Student: Which surface of the target, a SUI1 translation factor homolog from a Lokiarchaeota archaeon, does this antibody Fv cover?

The target sequence is MSICPKCSLPKELCVCGDIEQEESQIKIRVVKRKYGRVVTLIEGLETGVMKDIVNKLKTKCACGGTNKKDHLELQGDHRHVAKDFLIHTGYSEDKILVQ

The starting Fv is VH: QVQLQQSGAELVKPGASVKLSCKASGYTFTSYYMYWVKQRPGQGLEWIGEILPGDGDTNFNEKFKSKATLTVDKSSSTAYMQLSSLTSEDSAVYYCTRRGMRKYWGQGTLVTVSA VL: DIQMTQSPASLSVSVGETVTITCRASENIEGLLAWYQQKQGKSPQLLVYAANSLNDGVPSRFSGSGSGTQYSLKINSLQSEDFGSYYCQHSKDDPLTFGGGTKLEIK

In silico complex, binder last:
Amino acid sequence: MSICPKCSLPKELCVCGDIEQEESQIKIRVVKRKYGRVVTLIEGLETGVMKDIVNKLKTKCACGGTNKKDHLELQGDHRHVAKDFLIHTGYSEDKILVQ
Amino acid sequence: QVQLQQSGAELVKPGASVKLSCKASGYTFTSYYMYWVKQRPGQGLEWIGEILPGDGDTNFNEKFKSKATLTVDKSSSTAYMQLSSLTSEDSAVYYCTRRGMRKYWGQGTLVTVSA
Amino acid sequence: DIQMTQSPASLSVSVGETVTITCRASENIEGLLAWYQQKQGKSPQLLVYAANSLNDGVPSRFSGSGSGTQYSLKINSLQSEDFGSYYCQHSKDDPLTFGGGTKLEIK
């Protein structure tokens, strides 16, 4: 079983080639919820990798999070940690918009 | 290039079933949900449901849960939707779509239910 | 299920005019909204995601805006290739419901 050195997924699940090919834009932003809580939304990721990405981000940020399939949710404001993580995963920095 | 090639038009009788296919190429088939959309002539779009080919996980719009069955064949990178107990309400164009930021769509399959 | 109410249902305009199409969601969808263009006989094509982010290759005359429950697609300086139907779709929760559509016709 080989692991992709860039994204750390098993090679049969790795989508790094798809990411490079598709020129997708990613949006990382916060929304306010009840009682002044904030949630980080990450949109534009490929659905097949979101489960693993959300799990790694939850660990890295020590926060709750949910895969909603068209976007990820992280409890709290983790915009910059998420951006840095996605750059390490292989997303181009100029395709990531932080708001 | 991502491509979704759908099967040809179907003319079927009420009460029958039909199985539509969507052959995928140009991406990692097992890693992306494939969902299906219904469009009746001159009308809007309805999300039917989806399947993740890697593990067979499905989710449906409750309206279509008893109408549609979703399967895949991983060896041929092909997704299938079977529509059962057909009525005139099922006459539509059906699209397959790879779920994700780049929502790649198949060309559509026309299903006509006629006595 | 989240209901999407799109208006107008149809619009007759001339090349060069500016057009605004609106969608209202039955609940706060937090900017998780996409706009599609569908030419006659073709599958829908993504124009805008995340309410206001333009998909790659889409002309800058298209723009999206809105938040909460109210969203708009604006087409500045309409071109002949812009005729067709337009749909919004939310991605807040399953099922992914669409607006009823707007047919854009040449006057």
């Amino acid at each position: 079983m080989s692991i992709c050195p860039k994204c750390s997924l098993p090679k049969e699940l790795c989508v790094c080639g798809d990411i490079e090919q598709e020129e997708s834009q990613i949006k990382i932003r916060v929304v306010k919820r009840k009682y002044g809580r904030v949630v980080t939304l990450i949109e534009g990721l490929e659905t097949g990798v979101m489960k693993d990405i959300v799990n790694k981000l939850k660990t890295k940020c020590a926060c709750g999070g949910t895969n909603k399939k068209d976007h990820l949710e992280l409890q709290g404001d983790h915009r910059h940690v998420a951006k840095d993580f996605l750059i390490h995963t292989g997303y181009s920095e100029d395709k990531i918009l932080v708001q | 290039q991502v491509q979704l090639q759908q099967s040809g038009a179907e003319l079927v009788k009420p009460g029958a079933s039909v199985k539509l296919s969507c052959k995928a190429s140009g991406y990692t088939f097992t890693s992306y949900y494939m969902y299906w959309v219904k469009q009746r002539p001159g009308q809007g779009l309805e999300w039917i449901g989806e399947i993740l080919p890697g593990d067979g996980d499905t989710n449906f719009n409750e309206k279509f849960k008893s109408k549609a069955t979703l399967t895949v064949d991983k060896s041929s990178s092909t997704a299938y939707m079977q529509l059962s107990s057909l009525t005139s309400e099922d006459s539509a164009v059906y699209y397959c779509t790879r779920r994700g930021m780049r929502k790649y769509w198949g060309q559509g399959t026309l299903v006509t239910v006629s006595a | 299920d989240i209901q999407m109410t799109q208006s107008p249902a149809s619009l007759s305009v001339s090349v060069g005019e500016t057009v605004t199409i609106t969608c209202r969601a039955s609940e706060n969808i937090e900017g998780l909204l996409a706009w599609y263009q569908q030419k006659q006989g073709k599958s829908p094509q993504l124009l805008v995601y995340a309410a206001n982010s333009l998909n790659d290759g889409v002309p800058s005359r298209f723009s999206g805006s809105g938040s909460g429950t109210q969203y708009s697609l604006k087409i500045n300086s309409l071109q002949s290739e812009d005729f067709g139907s337009y749909y919004c779709q939310h991605s807040k929760d399953d099922p992914l419901t669409f607006g009823g559509g707007t047919k854009l016709e040449i006057k």

Tutor: It covers a strand face bearing R29, R33 and E73, an acidic stretch including D18 and E46, and the K68–H71 loop. Target residues are unprefixed, H: and L: mark the binder's heavy and light chains, and numbering is sequential along each chain. Every structure and binding effect here is a computational prediction, not a measurement.

Student: The first trial combines H:S31G and H:Y32P in CDR-H1. Is that a stronger or weaker binder?

Tutor: Weaker, by prediction, so the starting design remains the parent. H:S31 hydrogen-bonds to the backbones of L13 and G48, while H:Y32 lies against V15, D18 and E46 and hydrogen-bonds to D18. The variant cannot be placed reliably. Glycine and proline remove both hydroxyls and may reshape the loop.

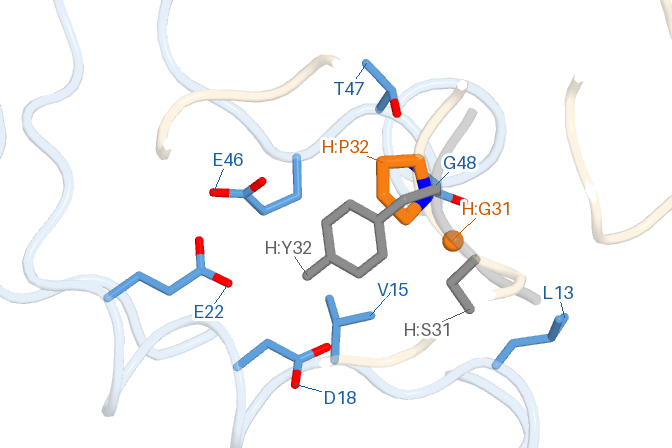
H:S31G and H:Y32P on the parent's pose near L13, D18 and E46, with old side chains gray, new ones orange and target residues blue. These views use one predicted model apiece and draw its polar contacts as dashes; a bond that most other predictions lack is treated as absent in the text.

Student: Could H:M101H with L:E30I cost some grip?

Tutor: Yes, the predicted grip loosens. H:M101 in CDR-H3 rests on G44, and L:E30 in CDR-L1 forms a salt bridge with R33. Isoleucine cannot make that bridge, but with an uncertain pose and paired mutations, the cause stays open.

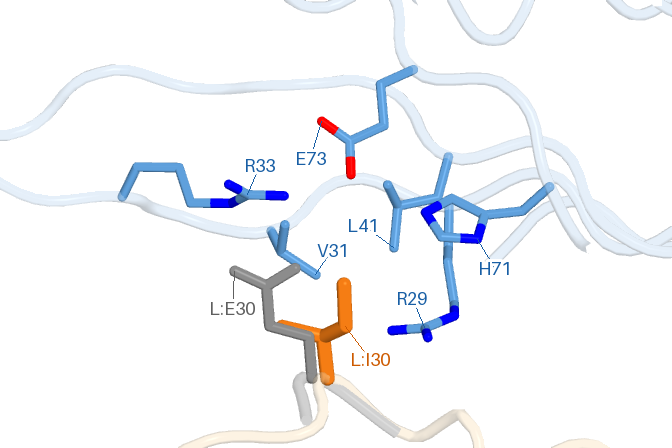
L:E30I near R29, V31 and R33.

Student: Can I order H:S31R with L:L32F without worrying about losing binding?

Tutor: Predicted binding improves, and this becomes the parent. The arginine forms salt bridges with D18 and E46. The phenylalanine in CDR-L1 keeps leucine's contacts with E43 and H71 and also reaches L41. The pose shifts, and H:T28 and H:Y32 lose their hydrogen bonds to D18. This trial cannot divide the credit.

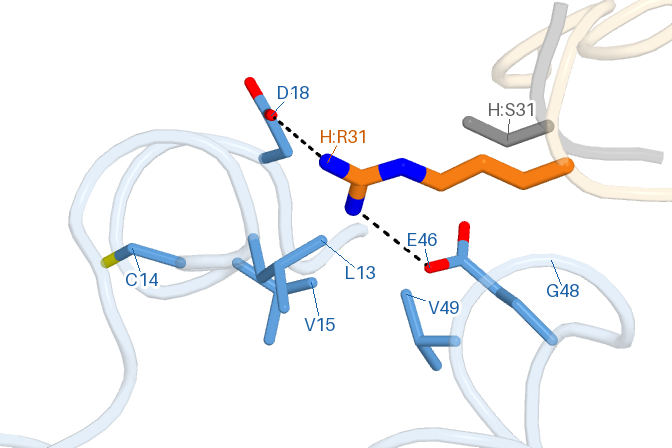
H:S31R near D18 and E46, with the old binder laid onto the new pose.

Student: What is your best estimate for H:Y33E with H:R102Y?

Tutor: Binding weakens greatly, by this estimate. In the parent, H:Y33 sits against T47 and K69, and H:R102 in CDR-H3 against E23. No dependable pose emerges. Adding an acid and removing a positive charge may be unwelcome beside so many target acids.

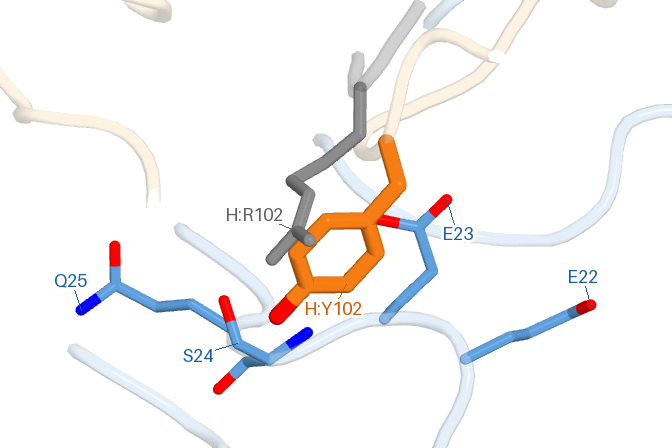
H:R102Y on the parent's pose near E22 and E23.

Student: Can H:Y33E alone be regarded as beneficial?

Tutor: No, it is predicted to make little difference, and the parent stays. That points to H:R102Y, or the combination, for the previous loss. However, the pose is different, with the glutamate meeting G90, so it does not show that an acid suits the place beside T47 and K69.

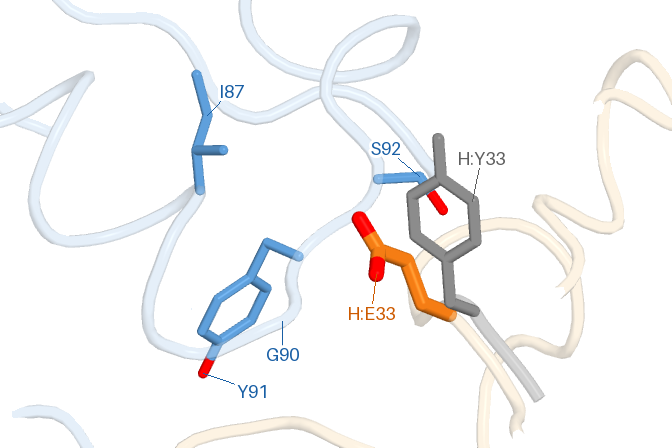
H:Y33E near G90 and Y91, with the old binder laid onto the new pose.

Student: Is H:Y33S with L:S91A a gain, a loss or neutral?

Tutor: A predicted loss. The pose shifts, and H:S33 bonds to G90 through its backbone. In CDR-L3, alanine gives up the hydrogen bond from L:S91 to D70 and only grazes H88. H:R99 also loses its packing against D70. Either mutation could be responsible.

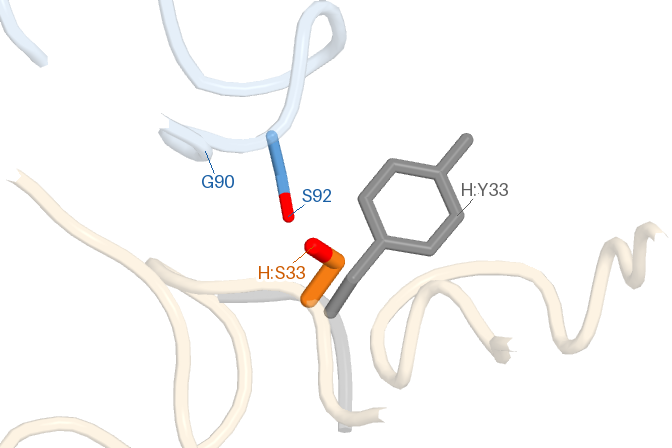
H:Y33S near G90 and S92, with the old binder laid onto the new pose.

Student: Which describes L:D94Y better, stronger or weaker than the parent?

Tutor: Much weaker, as modelled. This CDR-L3 aspartate forms a salt bridge with K69, and the tyrosine variant has no trustworthy pose. The lysine probably needs a compact negative partner here.

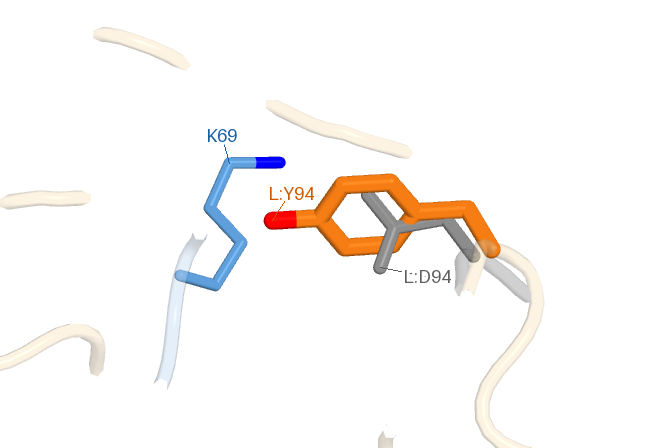
L:D94Y on the parent's pose beside K69.

Student: Could H:R99K loosen the grip?

Tutor: Yes, sharply, in the prediction. H:R99 in CDR-H3 lies along K69, despite their like charges, and forms a salt bridge with D70. The lysine variant's placement is uncertain. Since the charge is preserved, arginine's reach and flat, hydrogen-bonding tip probably matter.

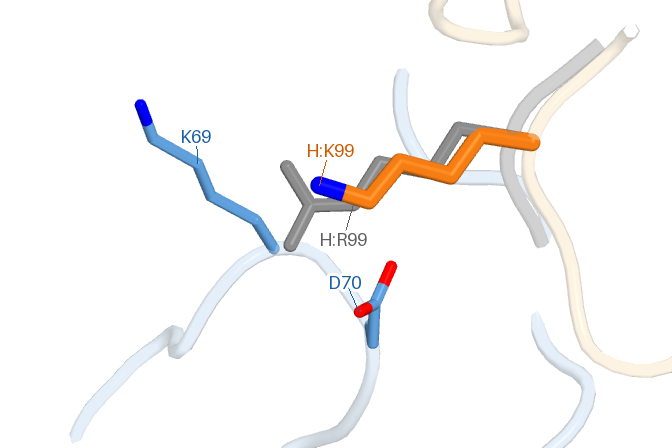
H:R99K beside K69 and D70.

Student: Is L:E30D safe to order?

Tutor: Binding is expected to improve, and it becomes the parent. Aspartate keeps the R33 salt bridge and the backbone hydrogen bond to R29, and is still near the like-charged E73. Elsewhere, H:R31 gains a hydrogen bond to the C14 backbone, H:Y33 gains one to T47 and H:L52 meets G48, while L:N52 loses its bond to K27. The shorter acid may let the whole Fv settle better.

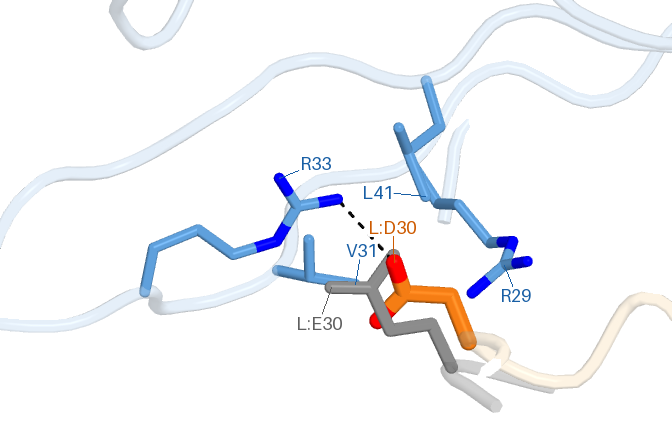
L:E30D near R29, V31 and R33.

Student: Would you estimate that L:K92Y strengthens, weakens or preserves binding?

Tutor: Strengthens, by this estimate, so it is carried forward. The CDR-L3 lysine pairs with E73 but sits near the positive R33. Tyrosine hydrogen-bonds to both, rests against K68 and H71, and makes a backbone hydrogen bond with K69. A neutral, polar ring seems to suit these mixed charges, even though H:R98 loses a salt bridge with E23.

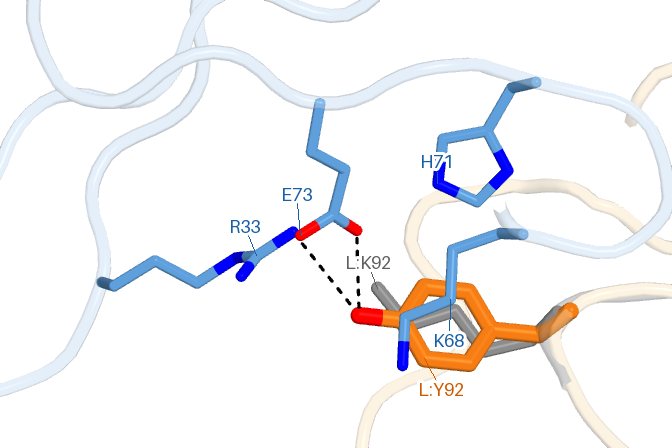
L:K92Y among R33, K68, H71 and E73.

Student: Does H:M101I benefit engagement?

Tutor: No, it is computed to be detrimental. In this parent, methionine touches E43 and D70, whereas isoleucine meets only G44. A shorter, branched side chain probably cannot span the same gap.

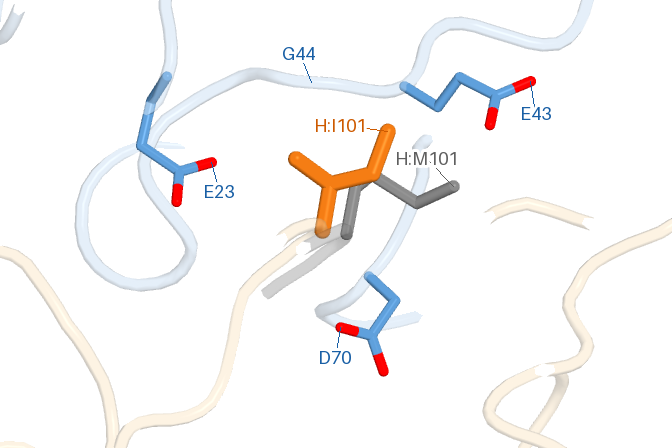
H:M101I near E43, G44 and D70.

Student: How would you label L:L96Y?

Tutor: A large predicted loss. This CDR-L3 leucine nestles against K69, and the variant has no convincing pose. The larger ring may crowd the lysine.

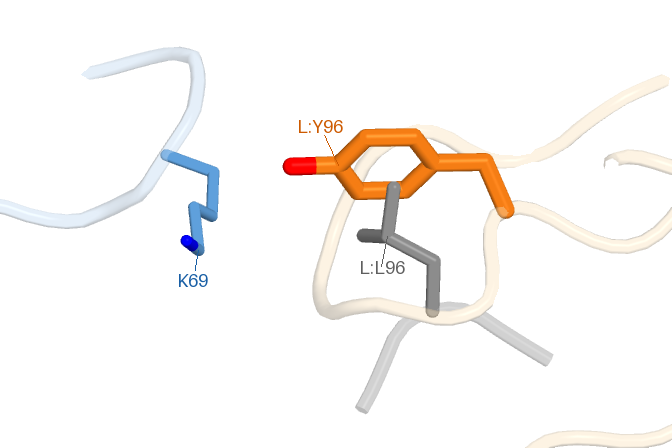
L:L96Y beside K69.

Student: Does H:G100P make a stronger binder or a weaker one?

Tutor: A far weaker one, by prediction. The CDR-H3 glycine only brushes T47 and D70. Proline presses against G44, L45 and D70, and H:R102 gains a salt bridge with D70, but H:R99 loses packing with K69, H:M101 with E43 and H:R31 with E46. A rigid residue may displace neighbors that matter more than its own contacts.

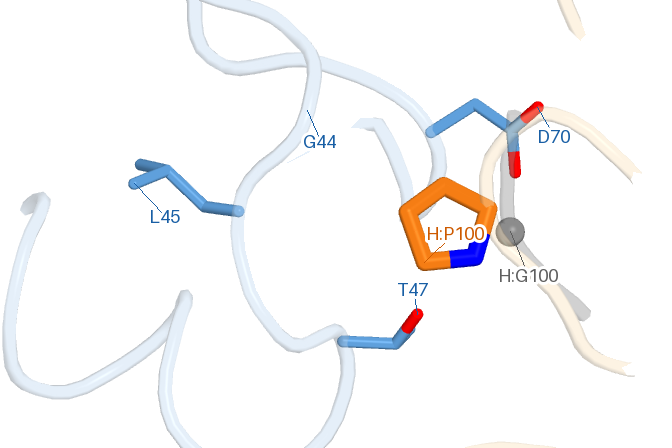
H:G100P near G44, L45, T47 and D70.

Student: Could H:R31Y cost grip?

Tutor: Yes, the modelled grip loosens greatly. Tyrosine touches L13, C14, V15 and E46 and keeps the hydrogen bonds to the C14 and G48 backbones, but gives up the salt bridges with D18 and E46. The ring may fit poorly here, though the contacts alone do not establish why.

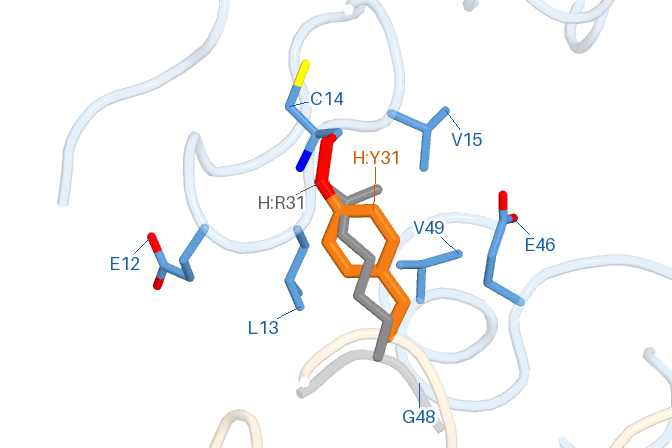
H:R31Y near L13, C14, V15 and E46.

Student: Can I order L:Y92L with L:L96D without worry?

Tutor: No, predicted binding drops steeply. Leucine loses tyrosine's hydrogen bonds to R33 and E73 and scarcely reaches K68, K69 and H71. The aspartate replaces packing against K69 with a salt bridge, which is not enough to rescue the pair. Their separate effects are unknown.

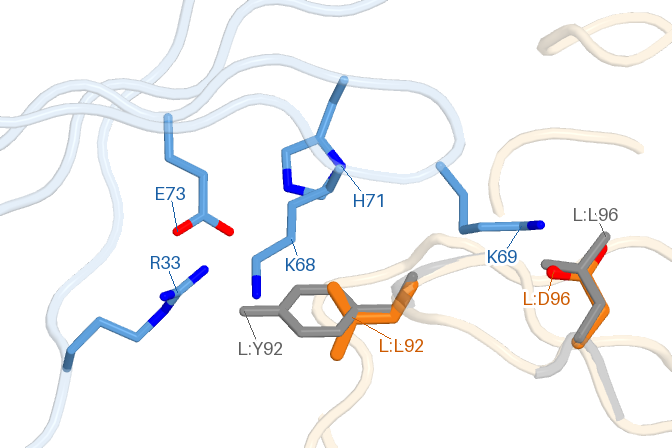
L:Y92L and L:L96D near R33, K69, H71 and E73.

Student: What is your estimate for H:R31S?

Tutor: It roughly preserves binding, by this estimate, and the parent stays. Serine keeps only the backbone bond with G48, while H:T30 gains a hydrogen bond to the E12 backbone. The arginine's salt bridges therefore seem dispensable, which suggests that tyrosine's problem is its shape. It also hints that L:L32F drives the earlier paired gain, although the background now differs.

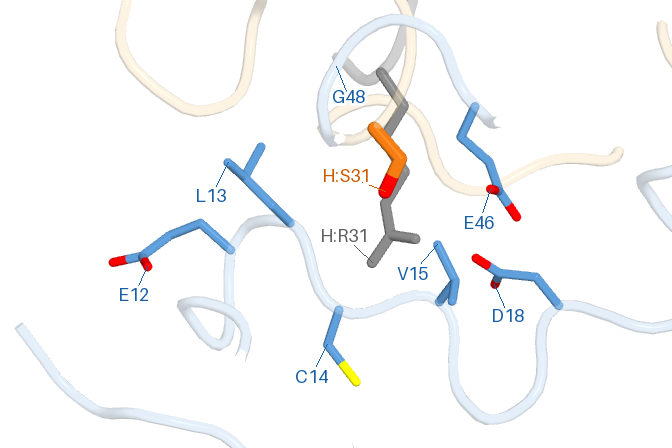
H:R31S near D18, E46 and G48.

Student: Which design is best overall?

Tutor: The one carrying H:S31R, L:E30D, L:L32F and L:K92Y. It is predicted to bind far better than the start, with a confidently modelled interface.

Its sequence is VH: QVQLQQSGAELVKPGASVKLSCKASGYTFTRYYMYWVKQRPGQGLEWIGEILPGDGDTNFNEKFKSKATLTVDKSSSTAYMQLSSLTSEDSAVYYCTRRGMRKYWGQGTLVTVSA VL: DIQMTQSPASLSVSVGETVTITCRASENIDGFLAWYQQKQGKSPQLLVYAANSLNDGVPSRFSGSGSGTQYSLKINSLQSEDFGSYYCQHSYDDPLTFGGGTKLEIK

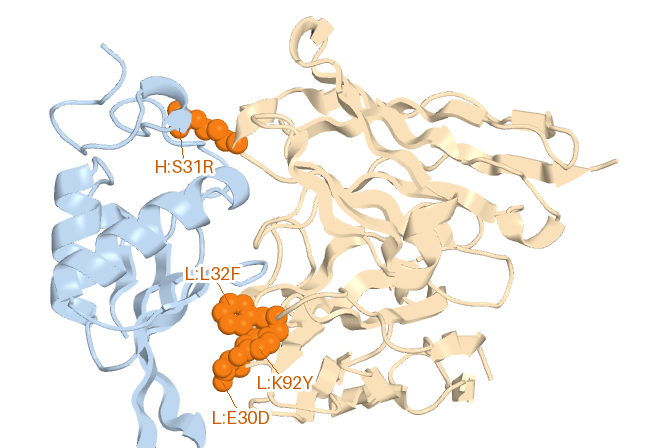
The final complex, with the target pale blue, the binder pale orange and side chains that differ from the start as orange spheres.

Student: What does this target want from a binder?

Tutor: The predictions favor a close fit around the K68–H71 loop. That means aspartate at L:94 and leucine at L:96 for K69, arginine at H:99 for D70, and flexible methionine at H:101 beside glycine at H:100. The acids L:D93 and H:E50 also pair with K68 and K69, though neither is varied. On the strand face, the predictions favor a short acid at L:30 for R33, tyrosine at L:92 between R33 and E73, and probably phenylalanine at L:32 against L41 and H71. H:31 accepts arginine or serine.

They disfavor tyrosine at H:31, L:94 or L:96, proline at H:100, isoleucine at H:101 and even the conservative lysine at H:99.